# A binder for an HPt domain-containing protein: rounds of mutation

The target is the HPt domain-containing protein from Tulasnella sp. JGI-2019a.

Target sequence: MIENYYVQVGQTFKEMKEALVRKDLGKLSILGYSVMGTSATLGVTNVQATCEKIQLNGHLKEDDGRGDLDEDGALERIELPVERVYGEFDEAKKWFDRFYARDVPVCA
Starting binder: QSAKEIIDIILENQDILLDADEETVEEFFDKLYEEAPGKPELVSRLKKGLKVARKYHRKFKNQ

The two are predicted to dock like this:
């Protein structure tokens, strides 16, 4: 059920905050990738895009994937998307309930 | 088949579909088109979304 997506993503965001406290960029990259994939499949583009930034910053890349970051630069940059993603998910959940309850396609 | 049911089927099989070959993915979605004839646009959009997810999955595996 779509409810499994909501529960899985919520738990993943909690893990992201814990990983950020530990400065575990590798874990953040893995977590970002996990949500990005599921969000891409469902067309939840705001969450997908923010999780792509988390994945890239956790892999020592700038938000667009073009430049390299050192560990300190990545830790500074990744704070914003980790802070924003839960709010984006909560907004997307409300929008998602409207569209999928009415069988209206979601833009990818 | 409701939109929620279609989404559930895809999510329940996503781990397999991310690693599956292209023929398996096509057969999976052909079956979904048959089971949800009233929602071809939703199935098509979700198929496109899964193909994007598969692209990122291959990139991630290669990191």

Structures and outcomes alike are computed, not measured: every verdict on binding here is a prediction that rests on a modelled interface.

## Round 1: positions 7 and 50

The starting binder is the first reference. Its Ile7, in helix 1, rests against the target's Tyr100, and its Leu50, in helix 3, against the target's Thr41. What happens with methionine in place of Ile7 and valine in place of Leu50?

Prediction: a loss, so the reference stays. The model finds no reliable placement for either new side chain, so there are no new contacts to compare. Both mutations keep the surface greasy; perhaps the changed shapes fit less well, but the two effects cannot be separated.

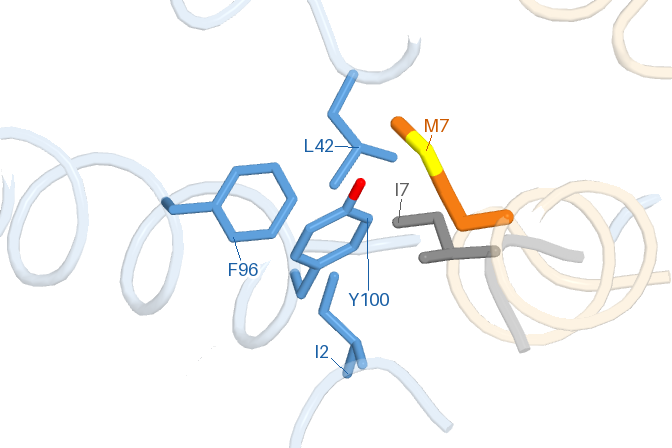
Methionine in place of Ile7, near target residues Ile2, Leu42, Phe96 and Tyr100; old side chain gray, new one orange, target blue. Each close-up shows one of several predicted models, with close polar atoms joined by dashes; some don't hold up in repeat predictions, and the text doesn't count them.

## Round 2: positions 42 and 56

In helix 3 of the binder, Leu42 has no steady contact with the target. Tyr56 lies against the target's Met36 and Glu52 and hydrogen-bonds to Glu52. Does the binder improve with isoleucine in place of Leu42 and leucine in place of Tyr56?

Prediction: a gain, and both mutations enter the reference. Ile42 now meets the target's Tyr100, while Leu56 sits against Met36 and Gln48. Elsewhere, binder Lys4 and Lys59 form salt bridges with target Glu3 and Glu52. Added nonpolar contact probably helps, though neither mutation can claim the credit alone.

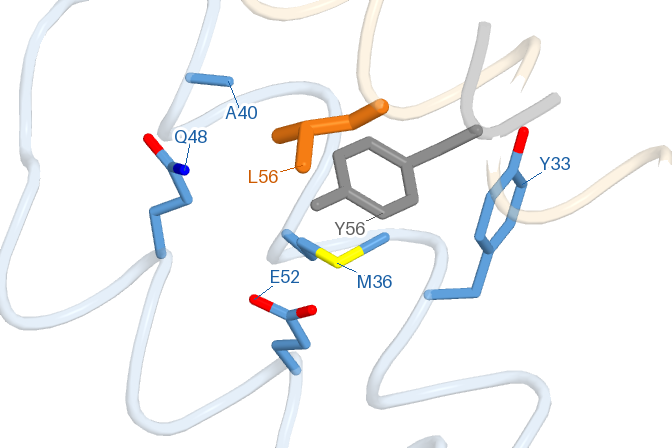
Leucine in place of Tyr56, with target residues Tyr33, Met36, Ala40, Gln48 and Glu52.

## Round 3: positions 8 and 57

Binder Asp8, in helix 1, touches the target's Met1 and hydrogen-bonds to its backbone. Binder His57, in helix 3, hydrogen-bonds to the target's Tyr33. Can phenylalanine in place of Asp8 and methionine in place of His57 do as well?

Prediction: a loss; the reference is unchanged. Phe8 still touches Met1, and Met57 lies against Tyr33 and Gly37, with a hydrogen bond to Tyr33 from its own backbone. The likely cost is polar: neither new side chain replaces the hydrogen bond its predecessor made.

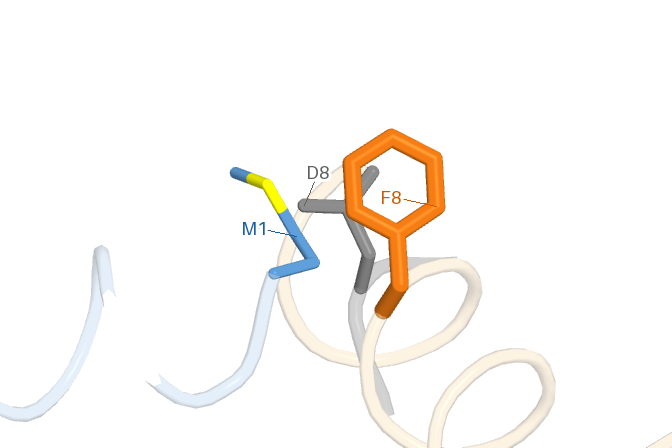
Phenylalanine in place of Asp8, beside the target's Met1.

## Round 4: positions 49 and 59

Binder Gly49 only grazes the target's Ala40 and Thr41, and binder Lys59 holds a salt bridge with the target's Glu52. Both are in helix 3. How does the design fare with leucine in place of Gly49 and asparagine in place of Lys59?

Prediction: a large loss, and neither mutation is kept. No trustworthy position emerges for either side chain. Leucine may simply be too bulky where glycine sat close to the target, and asparagine lacks the charge for a salt bridge; the round does not say which matters more.

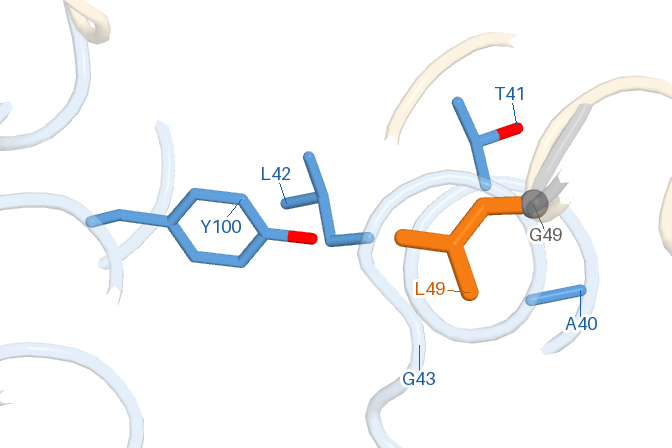
Leucine in place of Gly49, laid onto the earlier design's pose, near target residues Ala40, Thr41, Leu42, Gly43 and Tyr100.

## Round 5: positions 45 and 53

Binder Arg45 lies against the target's Phe99, while binder Ala53 lightly touches Gly37, Ala40 and Thr41. What do lysine in place of Arg45 and serine in place of Ala53 change?

Prediction: practically nothing, so the reference stands. Lys45 makes only slight contact with Tyr100, but Ser53 rests on Gly37 and hydrogen-bonds to its backbone. A weaker contact at one position may be offset by a polar one at the other.

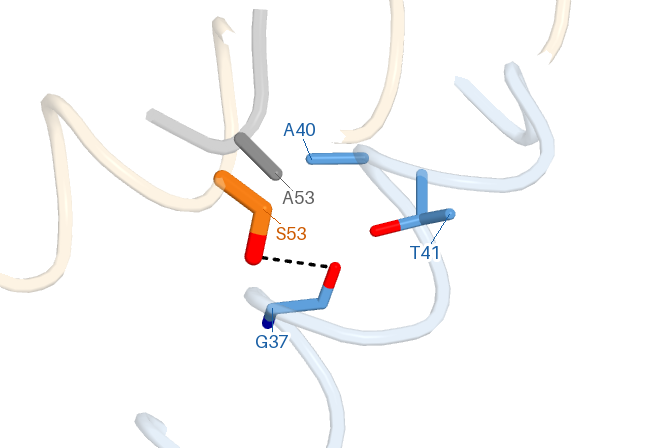
Serine in place of Ala53, with target residues Gly37, Ala40 and Thr41.

## Round 6: positions 55 and 60

Binder Lys55 has no steady contact with the target. Binder Phe60 sits against the target's Tyr33 and Gln55. Is there anything to win from arginine in place of Lys55 and tyrosine in place of Phe60?

Prediction: a large gain, and both mutations join the reference. Arg55 still touches nothing steadily. Tyr60 keeps its old neighbours, adds Met36, Glu52 and Leu56, and hydrogen-bonds to Glu52, although Lys59 gives up its salt bridge there. Tyrosine's hydroxyl, which phenylalanine lacks, is the likely reason, but the mutations were made together.

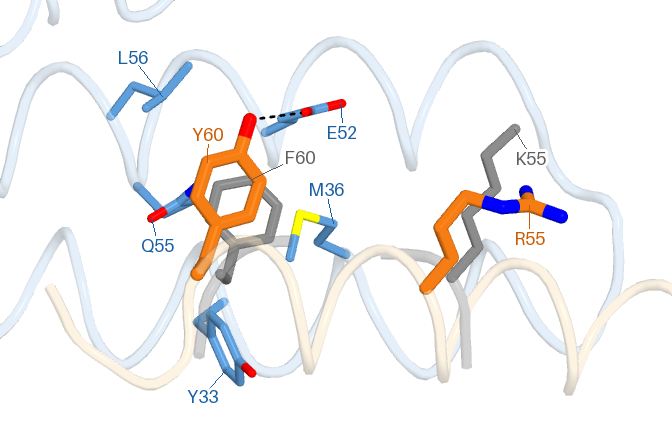
Tyrosine in place of Phe60 and arginine in place of Lys55, with target residues Tyr33, Met36, Glu52, Gln55 and Leu56.

## Round 7: positions 40 and 45

Binder Pro40 has no steady target contact, and binder Arg45 lies against the target's Phe99. What follows from alanine in place of Pro40 and histidine in place of Arg45?

Prediction: a loss; the reference holds. Yet His45 looks busy: it touches Trp95, Phe99 and Tyr100, and hydrogen-bonds to Tyr100 and the backbone of Leu42. Binder Gln14 loses its hydrogen bond to the backbone of Gly37, but the contacts as a whole do not explain the result.

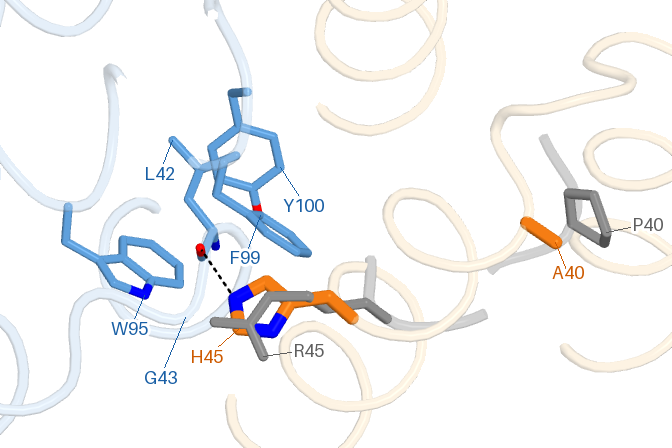
Histidine in place of Arg45 and alanine in place of Pro40, near target residues Leu42, Gly43, Trp95, Phe99 and Tyr100.

## Round 8: positions 3 and 4

In helix 1, binder Ala3 scarcely meets the target's Tyr100, and binder Lys4 rests against Ile2. Would glycine in place of Ala3 and phenylalanine in place of Lys4 make a difference?

Prediction: no real difference, and the reference remains. Gly3 is as marginal as Ala3 was. Phe4 reaches Ile2, Phe96, Tyr100 and Ala101, as a large aromatic ring might, yet this wider contact brings no predicted benefit.

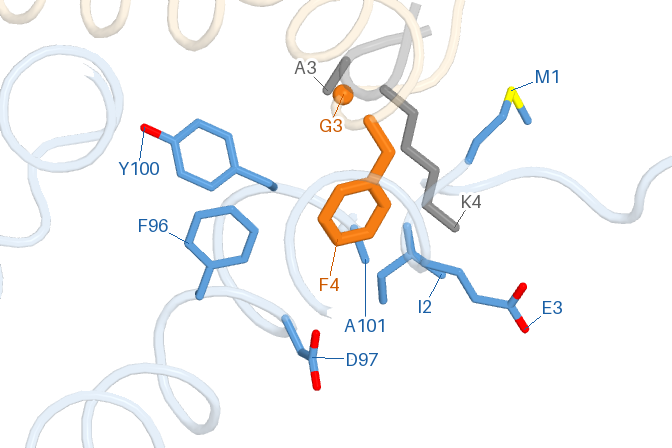
Phenylalanine in place of Lys4 and glycine in place of Ala3, with target residues Met1, Ile2, Glu3, Phe96, Asp97, Tyr100 and Ala101.

## Round 9: positions 21, 23 and 45

Binder Asp21 and Glu23 lie away from the target, while Arg45 contacts the target's Phe99. How does the design respond to serine in place of Asp21, aspartate in place of Glu23 and histidine in place of Arg45?

Prediction: a loss, with nothing carried forward. Ser21 and Asp23 remain without contacts. His45 touches Phe99 and hydrogen-bonds to Tyr100 and the backbone of Leu42, while Gln14 again loses its bond to Gly37. Those contacts alone do not account for the drop.

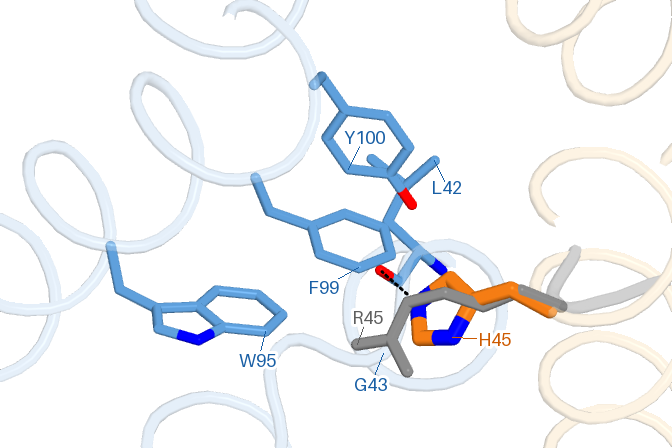
Histidine in place of Arg45, near target residues Leu42, Gly43, Trp95, Phe99 and Tyr100.

## Round 10: positions 50, 56 and 57

Three neighbours in binder helix 3 change: threonine in place of Leu50, histidine in place of Leu56 and arginine in place of His57. The old residues touch Thr41, touch Met36 and Gln48, and hydrogen-bond to Tyr33, respectively. Can more polar side chains serve here?

Prediction: a large loss, so the reference stays put. Thr50 hardly reaches Thr41; His56 touches Met36 and hydrogen-bonds to Gln48; Arg57 keeps the bond to Tyr33. Binder Tyr60 loses its bond to Glu52. Less nonpolar contact is a plausible cause, shared among three mutations.

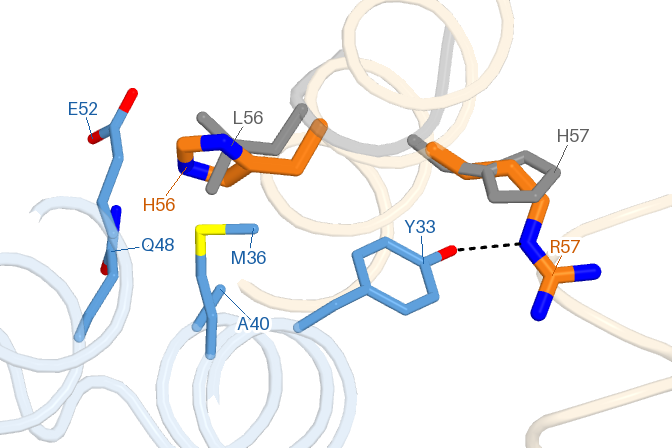
Histidine in place of Leu56 and arginine in place of His57, with target residues Tyr33, Met36, Ala40, Gln48 and Glu52.

## Round 11: positions 4, 42 and 45

Binder Lys4 touches the target's Ile2, Ile42 touches Tyr100 and Arg45 touches Phe99. What is the effect of glutamate in place of Lys4, threonine in place of Ile42 and histidine in place of Arg45?

Prediction: about level, and the reference is retained. Glu4 still meets Ile2 and hydrogen-bonds to its backbone, Thr42 only skims Asp103, and His45 contacts and hydrogen-bonds to Tyr100. New polar contacts may compensate for the nonpolar one lost at position 42.

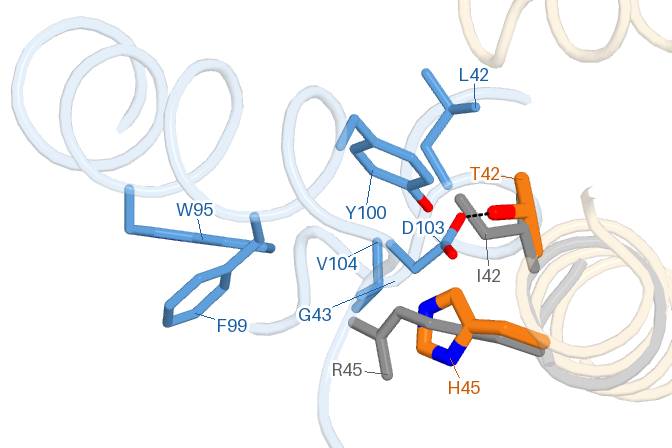
Histidine in place of Arg45 and threonine in place of Ile42, near target residues Leu42, Gly43, Trp95, Phe99, Tyr100, Asp103 and Val104.

## Round 12: positions 60 and 63

Binder Tyr60 touches the target's Tyr33, Met36, Glu52, Gln55 and Leu56 and hydrogen-bonds to Glu52. Binder Gln63 hydrogen-bonds to Gln55 and His59. What becomes of the design with phenylalanine in place of Tyr60 and leucine in place of Gln63?

Prediction: a large loss; both old residues stay. Phe60 touches only Tyr33 and Gln55, and Leu63 just brushes His59. Neither new side chain can hydrogen-bond, which probably matters at this polar edge, even though Lys59 regains its salt bridge with Glu52.

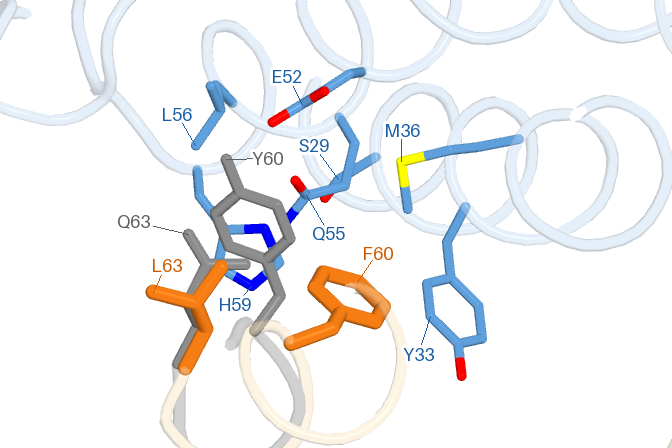
Phenylalanine in place of Tyr60 and leucine in place of Gln63, with target residues Ser29, Tyr33, Met36, Glu52, Gln55, Leu56 and His59.

## Round 13: positions 50, 55 and 56

Binder Leu50 rests on the target's Thr41, Arg55 touches nothing steadily, and Leu56 sits against Met36 and Gln48. Do phenylalanine in place of Leu50, lysine in place of Arg55 and tyrosine in place of Leu56 suit the site?

Prediction: a loss, and the reference persists. Phe50 barely contacts Thr41, Lys55 stays free, and Tyr56 touches Met36 and Glu52. Binder Ile42 also loses Tyr100. The larger rings may crowd the helix, though the cause cannot be pinned to one mutation.

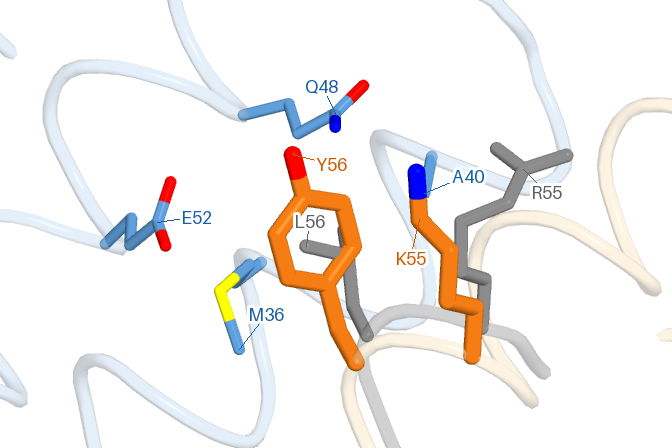
Tyrosine in place of Leu56 and lysine in place of Arg55, with target residues Met36, Ala40, Gln48 and Glu52.

## Round 14: positions 8 and 56

Binder Asp8 hydrogen-bonds to the backbone of the target's Met1 and Ile2; binder Leu56 touches Met36 and Gln48. Is the design helped by proline in place of Asp8 and arginine in place of Leu56?

Prediction: a large loss, leaving the reference as it was. Pro8 keeps only its contact with Met1. Arg56 forms a salt bridge with Glu52, but Tyr60 loses its own contacts with Glu52 and Met36. Arginine's charge probably competes for Glu52, while proline cannot replace aspartate's side-chain bonds.

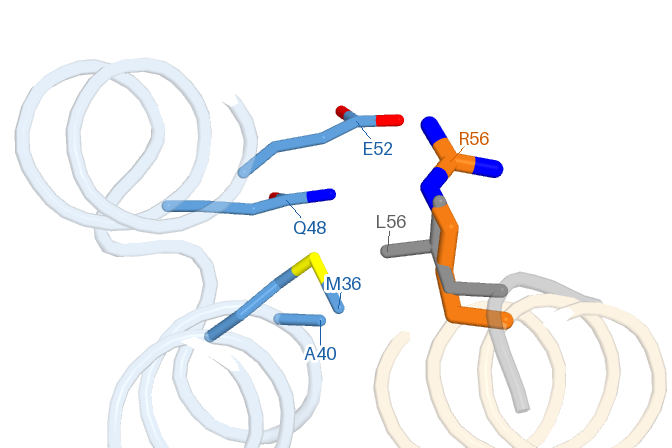
Arginine in place of Leu56, with target residues Met36, Ala40, Gln48 and Glu52.

## Round 15: positions 35, 45 and 50

Binder Glu35 has no steady target contact, Arg45 touches Phe99 and Leu50 touches Thr41. How do leucine in place of Glu35, histidine in place of Arg45 and methionine in place of Leu50 perform together?

Prediction: a large loss, with no mutation adopted. Leu35 remains without contacts, His45 touches Phe99 and Tyr100 and hydrogen-bonds to Tyr100, and Met50 scarcely meets Thr41. The weaker contact at position 50 may contribute, but it hardly explains so large a drop.

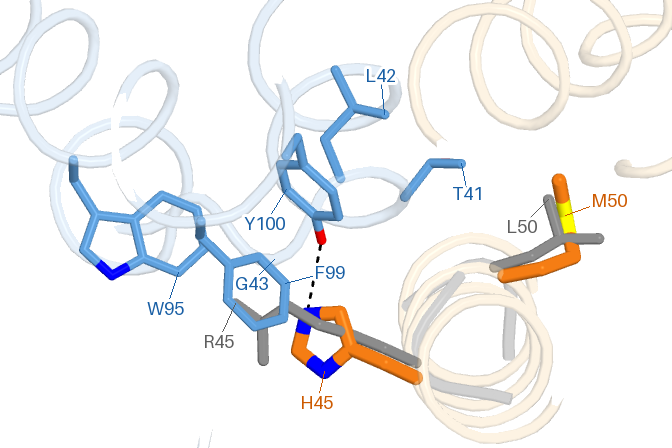
Histidine in place of Arg45 and methionine in place of Leu50, near target residues Thr41, Leu42, Gly43, Trp95, Phe99 and Tyr100.

## Round 16: positions 2, 7 and 59

Binder Ser2 touches nothing steadily, Ile7 lies against the target's Leu42 and Tyr100, and Lys59 grazes Glu52. What do glutamate in place of Ser2, serine in place of Ile7 and alanine in place of Lys59 do?

Prediction: a large loss; the reference survives intact. Ser7 only brushes Leu42, and Glu2 and Ala59 have no steady contact. Binder Ile42 loses Tyr100, and Tyr60 loses its bond to Glu52. Small, polar serine probably fills the nonpolar site at position 7 poorly.

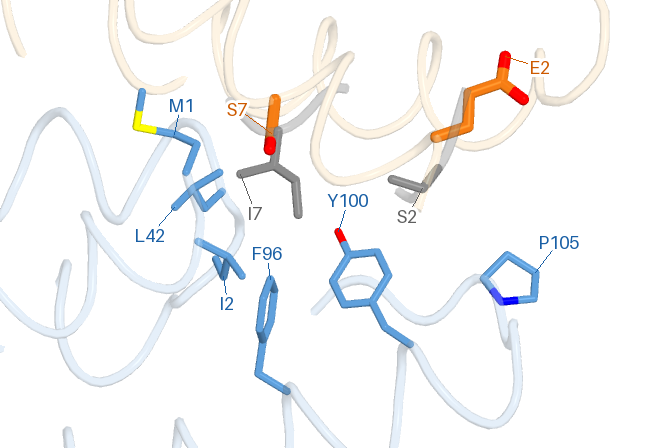
Serine in place of Ile7 and glutamate in place of Ser2, near target residues Met1, Ile2, Leu42, Phe96, Tyr100 and Pro105.

## Round 17: positions 1, 14 and 45

Binder Gln1 has no steady contact. Gln14 touches the target's Thr38 and hydrogen-bonds to Thr41 and the backbone of Gly37, while Arg45 touches Phe99. Where do serine in place of Gln1, histidine in place of Gln14 and phenylalanine in place of Arg45 lead?

Prediction: a gain, and all three mutations enter the reference. Ser1 stays free. His14 touches Gly37, Thr38 and Thr41, keeping the bond to Thr41, and Phe45 meets Gly43, Phe99 and Tyr100. An aromatic ring plausibly suits this aromatic patch, but the gain belongs to the set.

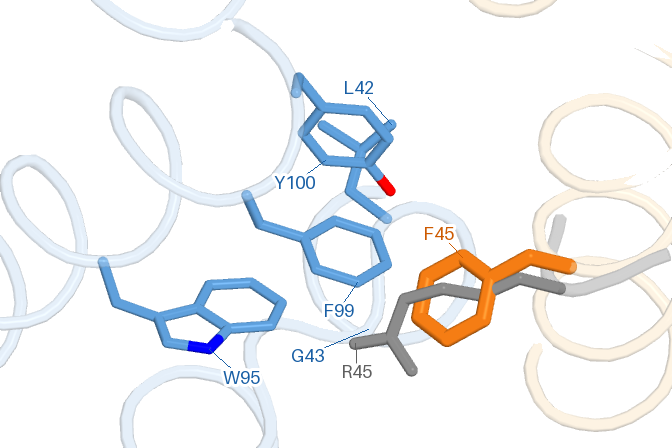
Phenylalanine in place of Arg45, near target residues Leu42, Gly43, Trp95, Phe99 and Tyr100.

## Round 18: positions 46 and 56

Binder Leu46 lies against the target's Leu42 and Tyr100, and binder Leu56 against Met36 and Gln48. Can serine in place of Leu46 and asparagine in place of Leu56 hold the same ground?

Prediction: a large loss, and the reference is kept. The model settles on no dependable placement for either side chain. Both mutations replace nonpolar bulk with smaller polar groups, a likely reason for the drop, though their shares are unknown.

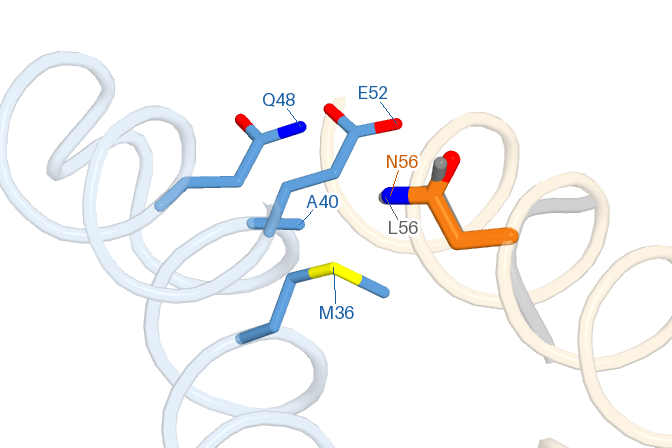
Asparagine in place of Leu56, with target residues Met36, Ala40, Gln48 and Glu52.

## The best design and what this target wants

The best design is the reference set in Round 17, a large predicted gain over the starting binder.

Best binder: SSAKEIIDIILENHDILLDADEETVEEFFDKLYEEAPGKPEIVSFLKKGLKVARRLHRKYKNQ

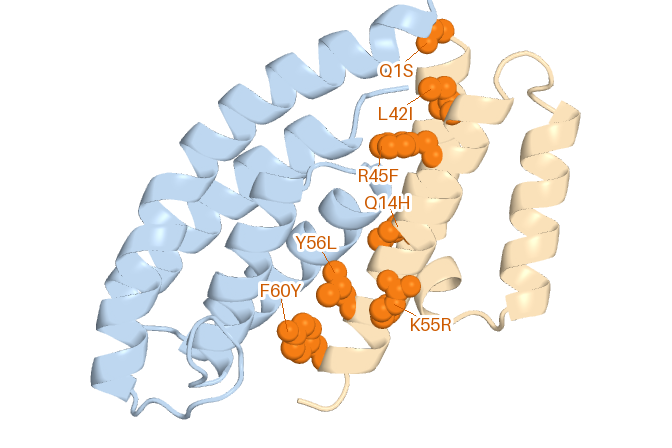
The whole final complex, target pale blue and binder pale orange, with side chains that differ from the start as orange spheres.

The predictions favor a nonpolar core on the binder. Ile7 and Leu46 face the target's Leu42 and Tyr100, Leu50 faces Thr41, and Leu56 faces Met36 and Gln48. Every replacement tried at these four positions in later references came with a loss, though always alongside other mutations. Position 42 is more forgiving: isoleucine arrives with a gain, yet threonine is part of a level result.

At the edge, polarity matters. Tyr60 is the best-supported choice: tyrosine comes with a large gain and phenylalanine with a large loss, and its hydroxyl can bond with the target's Glu52. Keeping Gln63 near the target's Gln55 and His59, His57 near Tyr33, and Asp8 near the backbone of Met1 and Ile2 is also favored, with less certainty.

At position 45, phenylalanine beside the target's Phe99 and Tyr100 belongs to a winning set; histidine appears in three losses and one level result, despite its hydrogen bonds. Position 4 tolerates varied side chains.

What to avoid, on these predictions, is polar or charged replacement of the leucine at 56, bulk at Gly49, and counting contacts as proof: several well-connected variants still fall behind.